Researcher: The target is the 16S rRNA (guanine(966)-N(2))-methyltransferase RsmD from a Christensenellaceae bacterium.

Target sequence: MYNELRIVAGRFKQRKIKAPKGENTRPTSGKVREALFSILFGRLEGAVVLDLFAGSGALALEAISRGADYAVICDNNKKAVSVISDNIKNLGIEDNTRVLAYSWEKTLEIIKDEGVKFDIIFLDPPYGLNIEPILQKIFYYTLLKKDGIISIEHDIVNEINSKELFAVIKEKRYRNTAITFLKQEDQL

Starting nanobody, numbered sequentially along the chain: DVQLVESGGGLVQPGGSLRLSCAASGRSIAISSMGWFRQAPGKAREFVVAINPNLKTDDAVSLEGRFTISRDNAKNTVYLQINSLRPEDTAVYYCASARYGGTRGFDDESEYDYWGQGTLVTVSS

Structure prediction before any mutation:
Amino acid sequence: MYNELRIVAGRFKQRKIKAPKGENTRPTSGKVREALFSILFGRLEGAVVLDLFAGSGALALEAISRGADYAVICDNNKKAVSVISDNIKNLGIEDNTRVLAYSWEKTLEIIKDEGVKFDIIFLDPPYGLNIEPILQKIFYYTLLKKDGIISIEHDIVNEINSKELFAVIKEKRYRNTAITFLKQEDQL
Amino acid sequence: DVQLVESGGGLVQPGGSLRLSCAASGRSIAISSMGWFRQAPGKAREFVVAINPNLKTDDAVSLEGRFTISRDNAKNTVYLQINSLRPEDTAVYYCASARYGGTRGFDDESEYDYWGQGTLVTVSS
């Protein structure tokens, strides 16, 4: 059994996608997704995106629907990977996506070794996972393009500390959830 | 600037084998579909074989499976293995790259944004 989500906008607007049941998959609400992608307006057309803790793949799929060219979609849970693959097939976007069924750490190593860089990186990690090591690897592996942005969904009580590797360019707060947007500073 | 540079062409005898390389620079090919095309003297350029980022491949049926593509994303390189070479395989072989992801059809030249200069393969008796 699966929960259902809907794509909010773009070429797949109103299309249904599956979401895995369970505590490891916390769907971003439709309202939060709409707000997130409103903030990303102007950054999606032609973008290469990474969804590192994908769950249903909703963020990556929404990005593709709104004009992103390609998405690398990662989740280490086999049920989530199956759901992501089904959603990709049903939308007919196999050629615009790559699914990596590994830990976030292994995925970042593969991406580094292959030289892939991203315009947008989505981080929506499981409850309690420390994101500081993730941000450090993204920085030191040079995974973010020059004008790229990191979008982090997190508990409002947990402040984001990038140890000065990234600058916060925007933060939106919704009851118990915050979305923080980071950009890598250009150091001369 | 994205550049594709083919190598490995040359003169070979019928029945032989040859491996062509296409080294990419200026962009990672890991999320691009890559293809090989060829143009024989006096003929239109034609599709040979392609591979997408998920390692799905497709080849021209008329080439009878003699042409195999592979990729090494860490080296930013694609390869074309040509077996059982025939005189009609004499052509300039071109490497091509889509911008990102797959193509609507592997054999559709308009889906490839970047092209190499080509490498000549001559099959003689």

All structures and binding effects here are computed predictions, not measurements.

Is the binder likely to gain or lose affinity with Gly101Leu in CDR3?

Modeller: It is predicted to lose a great deal. Gly101 only grazes the target's Tyr70 and Asp95, and with leucine there the binder has no reliable pose. The loop may need glycine's flexibility, or may lack room for a side chain. The starting design remains the parent sequence.

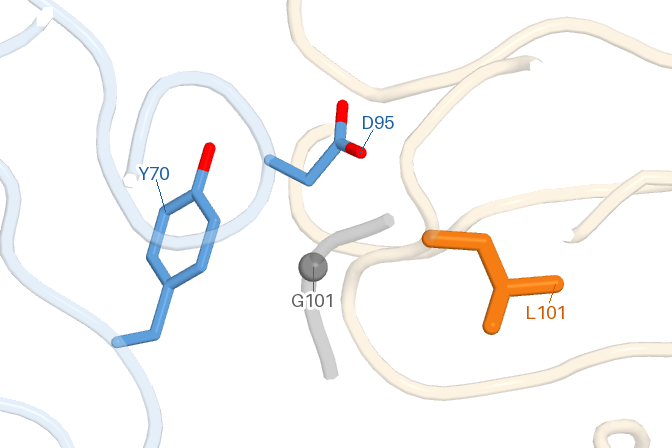
Gly101Leu overlaid on the earlier pose near target Tyr70 and Asp95, with the old side chain gray, the new one orange and target residues blue. The close-ups each come from a single predicted structure, whose polar contacts are dashed; the description keeps to bonds found in a majority of the models.

Researcher: What does Ile31Leu in CDR1 do to complex formation?

Modeller: It is predicted to favour it. Ile31 rests against a hydrophobic patch formed by the target's Val48, Tyr70 and Val116. Leucine keeps Tyr70 and Val116 and trades Val48 for Val72. The two side chains are the same size, so branching farther from the backbone probably suits the patch better. Leu31 joins the parent sequence.

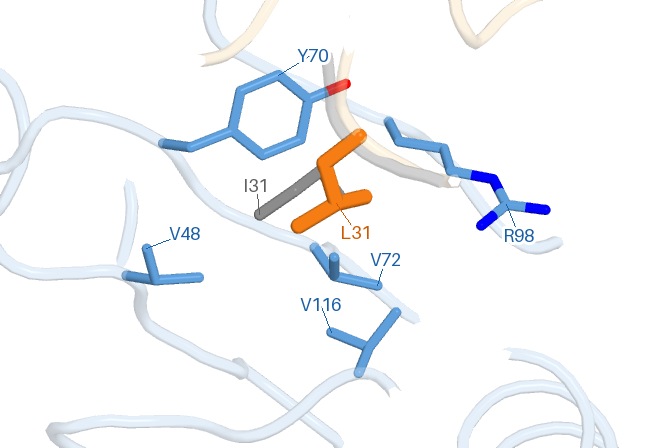
Ile31Leu beside target Val48, Tyr70, Val72 and Val116.

Researcher: I'm thinking about Asn54Ser in CDR2. Is it worth it?

Modeller: Probably not, as binding is predicted to fall sharply. Asn54 hydrogen-bonds to the backbone of the target's Thr97, while serine makes no lasting contact. It is still polar, but probably too short to reach. Asn54 stays.

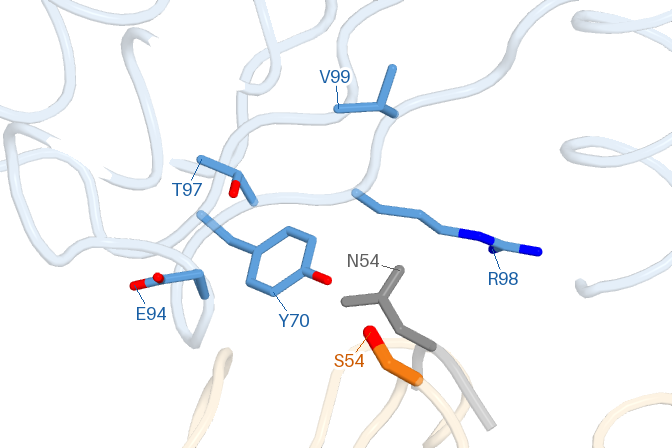
Asn54Ser near target Thr97, Arg98 and Val99.

Researcher: How does the Pro53Tyr variant bind compared with the parent sequence?

Modeller: Far more weakly, by prediction. Pro53, in CDR2, just brushes the target's Tyr70 and Arg98, and the tyrosine variant cannot be placed with confidence. A large ring may crowd this spot, or the loop may rely on proline's rigidity to position its neighbour Asn54. Proline is kept.

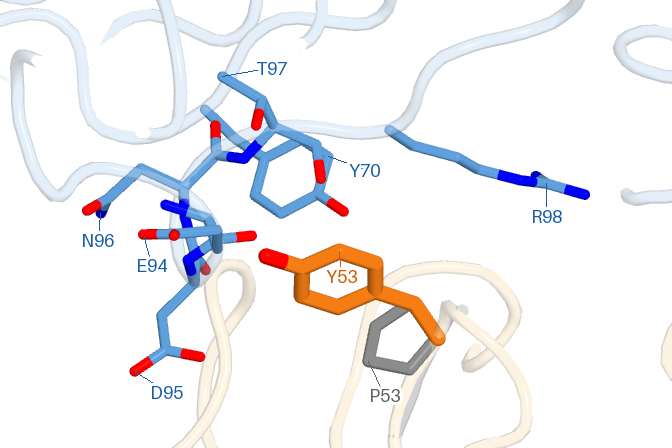
Pro53Tyr overlaid on the earlier pose near target Tyr70 and Arg98.

Researcher: Would Leu31Phe compromise the binder's hold on the target?

Modeller: Yes, it is expected to weaken it severely. Leu31 sits against the target's Tyr70, Val72 and Val116, but phenylalanine leaves no convincing bound arrangement. Since the patch accepts both isoleucine and leucine, the rigid aromatic ring is probably too bulky. Leu31 stays.

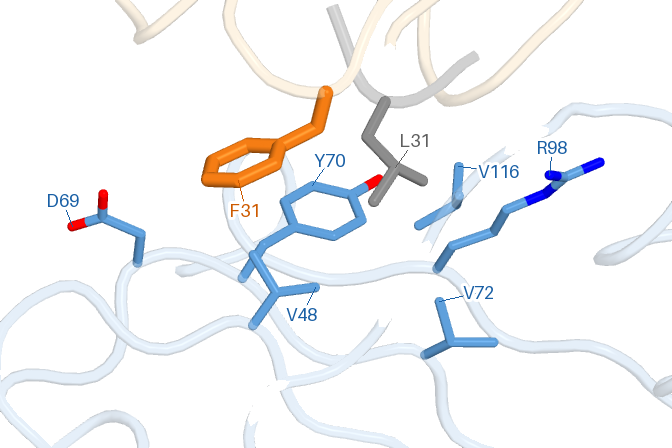
Leu31Phe beside target Tyr70, Val72 and Val116.

Researcher: Is the Gly102Asn variant a stronger or weaker binder than the parent sequence?

Modeller: Stronger, the prediction says. Gly102, in CDR3, makes a backbone-to-backbone hydrogen bond with the target's Asp95, whereas asparagine only skims that residue. Elsewhere, the binder's Asn54 comes to lie against the target's Arg98. The local contacts don't explain the gain, though a small shift in how the loops sit might. Asn102 is carried forward.

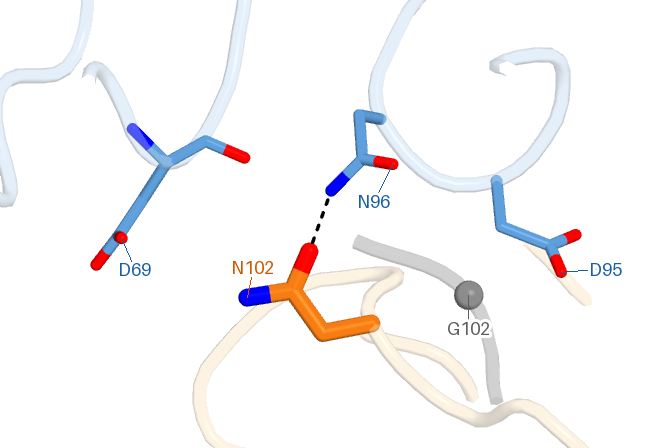
Gly102Asn near target Asp95, with the old binder overlaid on the new pose.

Researcher: With Asn102 in place, is Leu31Phe likely to gain or lose affinity?

Modeller: A large loss is predicted again. Leucine still meets the target's Tyr70, Val72 and Val116, and phenylalanine again gives no dependable pose. The same result in both backgrounds supports a size limit at this position. The parent sequence is unchanged.

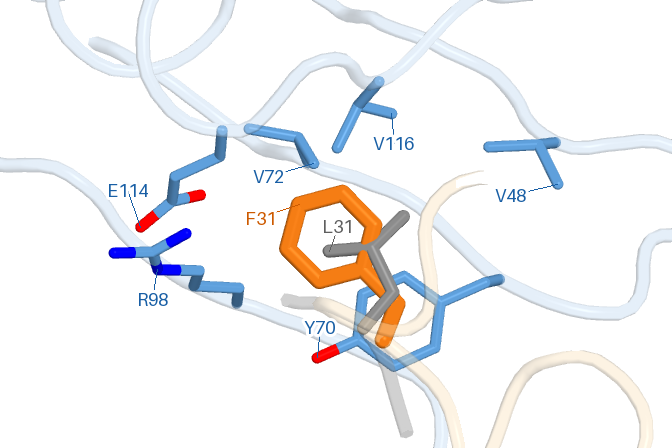
Leu31Phe in the Asn102 background, beside target Tyr70, Val72 and Val116.

Researcher: What is the outlook for complex formation with Asn54Val?

Modeller: It is predicted to be strongly disfavoured. Asn54 now both bonds to the backbone of the target's Thr97 and leans on Arg98. Valine's side chain cannot hydrogen-bond, and the variant's placement becomes uncertain. Taken with serine, this suggests that the position needs a polar group with enough reach. Asn54 is retained.

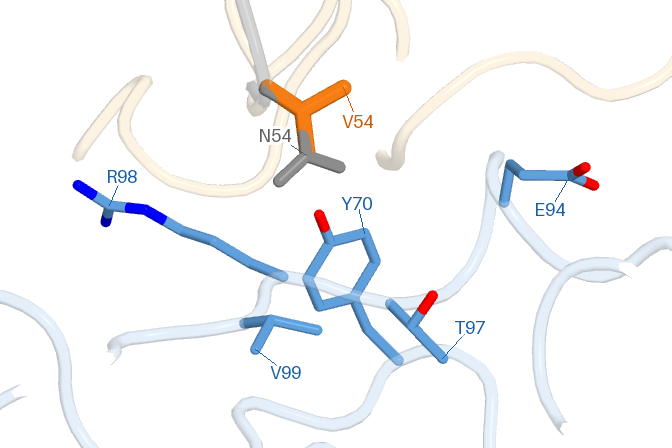
Asn54Val overlaid on the earlier pose near target Thr97 and Arg98.

Researcher: Is Ser28Lys in CDR1 worth making?

Modeller: Probably not, since a steep drop in binding is predicted. Ser28 hydrogen-bonds to the backbone of the target's Glu114 and lies against Gly115. Lysine might seem suited to the target's acidic Asp113 and Glu114, but no credible pose emerges. A long, charged side chain probably fits poorly so close to the target's backbone. The mutation is dropped.

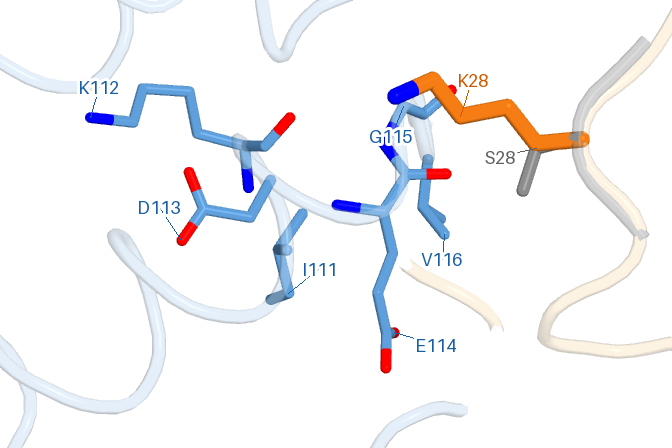
Ser28Lys overlaid on the earlier pose near target Asp113, Glu114 and Gly115.

Researcher: How does Ser28Pro compare with the parent sequence?

Modeller: It is modelled to bind more tightly. Proline gives up serine's hydrogen bond to the target's Glu114, keeps the contact with Gly115 and adds Val116. The binder's framework Ala74 also gains a contact with the target's Asp113, although binder Leu31 loses target Val72 and binder Tyr100 loses target Val48. The compact, nonpolar ring probably fits where lysine's long chain does not, and it may stiffen CDR1. Pro28 enters the parent sequence.

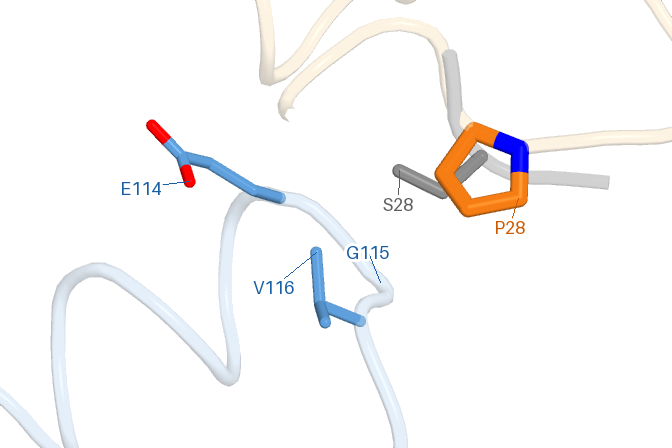
Ser28Pro beside target Glu114, Gly115 and Val116.

Researcher: Would Ala98Glu, at the base of CDR3, loosen the binder's hold?

Modeller: Yes, a major weakening is predicted. Neither alanine nor glutamate makes a sustained contact with the target, so the effect looks indirect. In CDR3, Tyr100 regains the target's Val48, and Asn102 touches and hydrogen-bonds to the target's Tyr70. In CDR2, however, Pro53 and Asn54 both leave the target's Arg98, and Asn54 loses a hydrogen bond to the backbone of Val99. A larger, charged residue may reshape CDR3 and tilt the binder at CDR2's expense. The binder keeps Ala98.

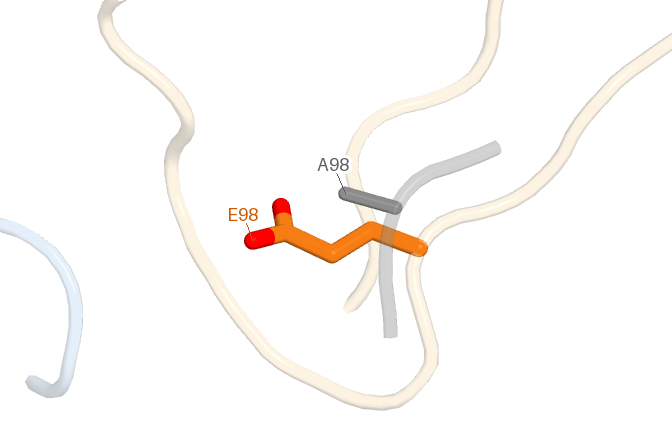
Ala98Glu, with no target residue close enough to be drawn.

Researcher: Does Tyr100Pro in CDR3 make a stronger or weaker binder?

Modeller: A much weaker one is predicted. Tyr100 lies against the target's Asp69 and Tyr70, while proline hardly reaches Asp69. Other contacts rearrange: the binder's Leu31 picks up the target's Val48, Asn52 bonds to Asp95 and Pro53 meets Tyr70. But the binder's Pro53 and Asn54 lose the target's Arg98, and Ala74 loses Asp113. Removing the broad aromatic ring probably lets the binder settle differently, and proline may also distort the loop. Tyr100 stays.

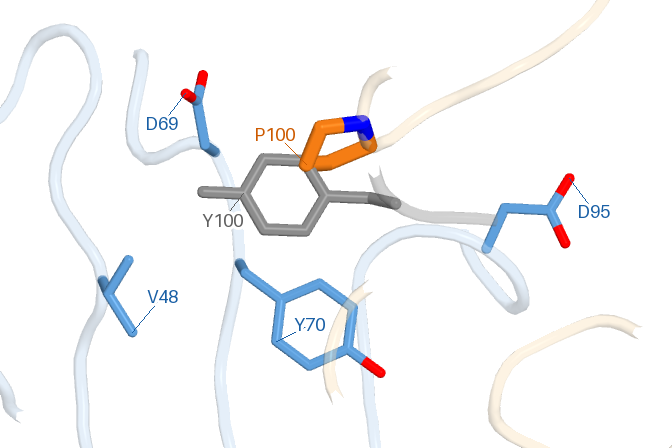
Tyr100Pro near target Asp69 and Tyr70.

Researcher: Is Arg104Lys in CDR3 likely to raise or lower affinity?

Modeller: It is predicted to raise it. Arg104 has no persistent contact with the target, and lysine makes only a glancing one with Asp95. Both are positively charged, so the contacts offer little explanation for the gain. Lys104 is added to the parent sequence.

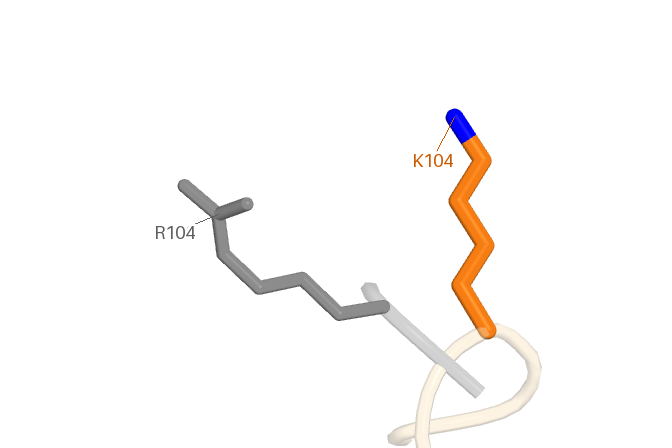
Arg104Lys, with no target residue close enough to be drawn.

Researcher: How does Thr103Gly affect complex formation?

Modeller: It is predicted to disfavour it. Thr103, in CDR3, hydrogen-bonds to the target's Asp95 through both its backbone and its side chain. Glycine keeps only the backbone bond. A hydroxyl is a good partner for aspartate, so its removal probably accounts for the loss, perhaps along with a floppier loop. Thr103 is kept.

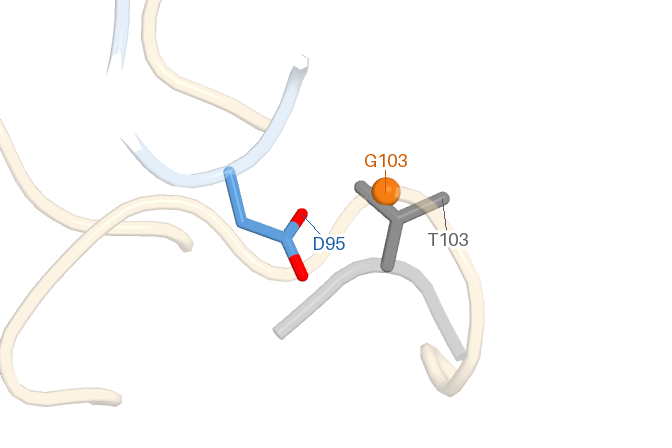
Thr103Gly beside target Asp95.

Researcher: What about Tyr100Ile? Is it worthwhile?

Modeller: Probably not, because binding is predicted to decline. Tyrosine touches the target's Asp69 and Tyr70, but isoleucine retains only Tyr70. The backbones of the binder's Gly101 and Thr103 also lose their hydrogen bonds to the target's Asp95. As with proline, a smaller side chain seems unable to replace the ring, which may help hold CDR3 in position. Tyr100 remains.

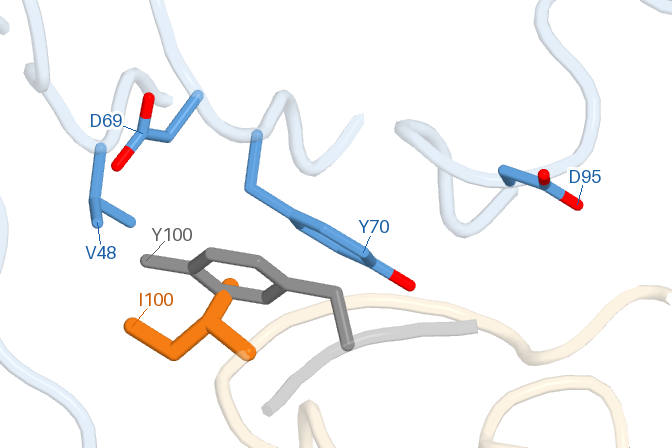
Tyr100Ile near target Asp69, Tyr70 and Asp95.

Researcher: Which design is best overall?

Modeller: The one carrying Ser28Pro+Ile31Leu+Gly102Asn+Arg104Lys. It is predicted to bind far better than the starting nanobody, and its interface is modelled with confidence.

Its sequence: DVQLVESGGGLVQPGGSLRLSCAASGRPIALSSMGWFRQAPGKAREFVVAINPNLKTDDAVSLEGRFTISRDNAKNTVYLQINSLRPEDTAVYYCASARYGNTKGFDDESEYDYWGQGTLVTVSS

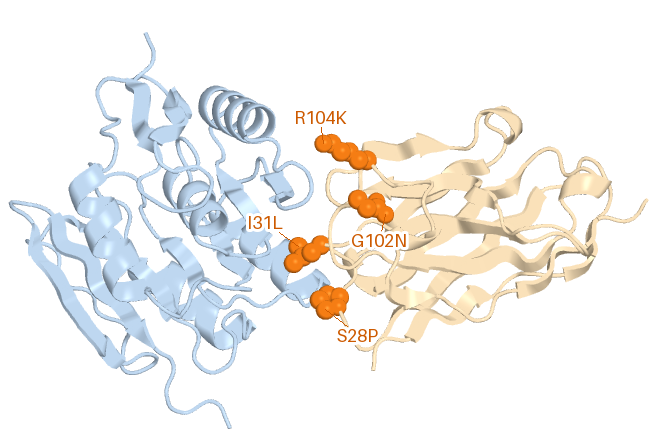
The whole final complex, with the target pale blue, the binder pale orange and the side chains that differ from the start as orange spheres.

Researcher: What does this target want from a binder?

Modeller: In CDR1, the predictions favour compact, nonpolar side chains: proline at 28 against the target's Gly115 and Val116, and leucine at 31 against Tyr70 and Val116. Nearby, the binder's Ala30 and framework Asn73 meet the target's Glu114, and Ala74 meets Asp113, though no trial varies those three.

In CDR2, they favour Pro53 and Asn54 against the target's Arg98, with the asparagine long and polar enough to bond to the backbone of Thr97 and Val99.

In CDR3, they favour tyrosine at 100, spanning the target's Asp69 and Tyr70, followed by a loop that hydrogen-bonds to Asp95 through the backbone of Gly101 and the backbone and hydroxyl of Thr103. Asn102 and Lys104 are also preferred, for reasons their contacts leave unclear.

The predictions argue against extra bulk at binder positions 31, 53 and 101, lysine at 28 and glutamate at 98. They also discourage shortening Asn54 or making it nonpolar, and removing either the ring of Tyr100 or the side chain of Thr103.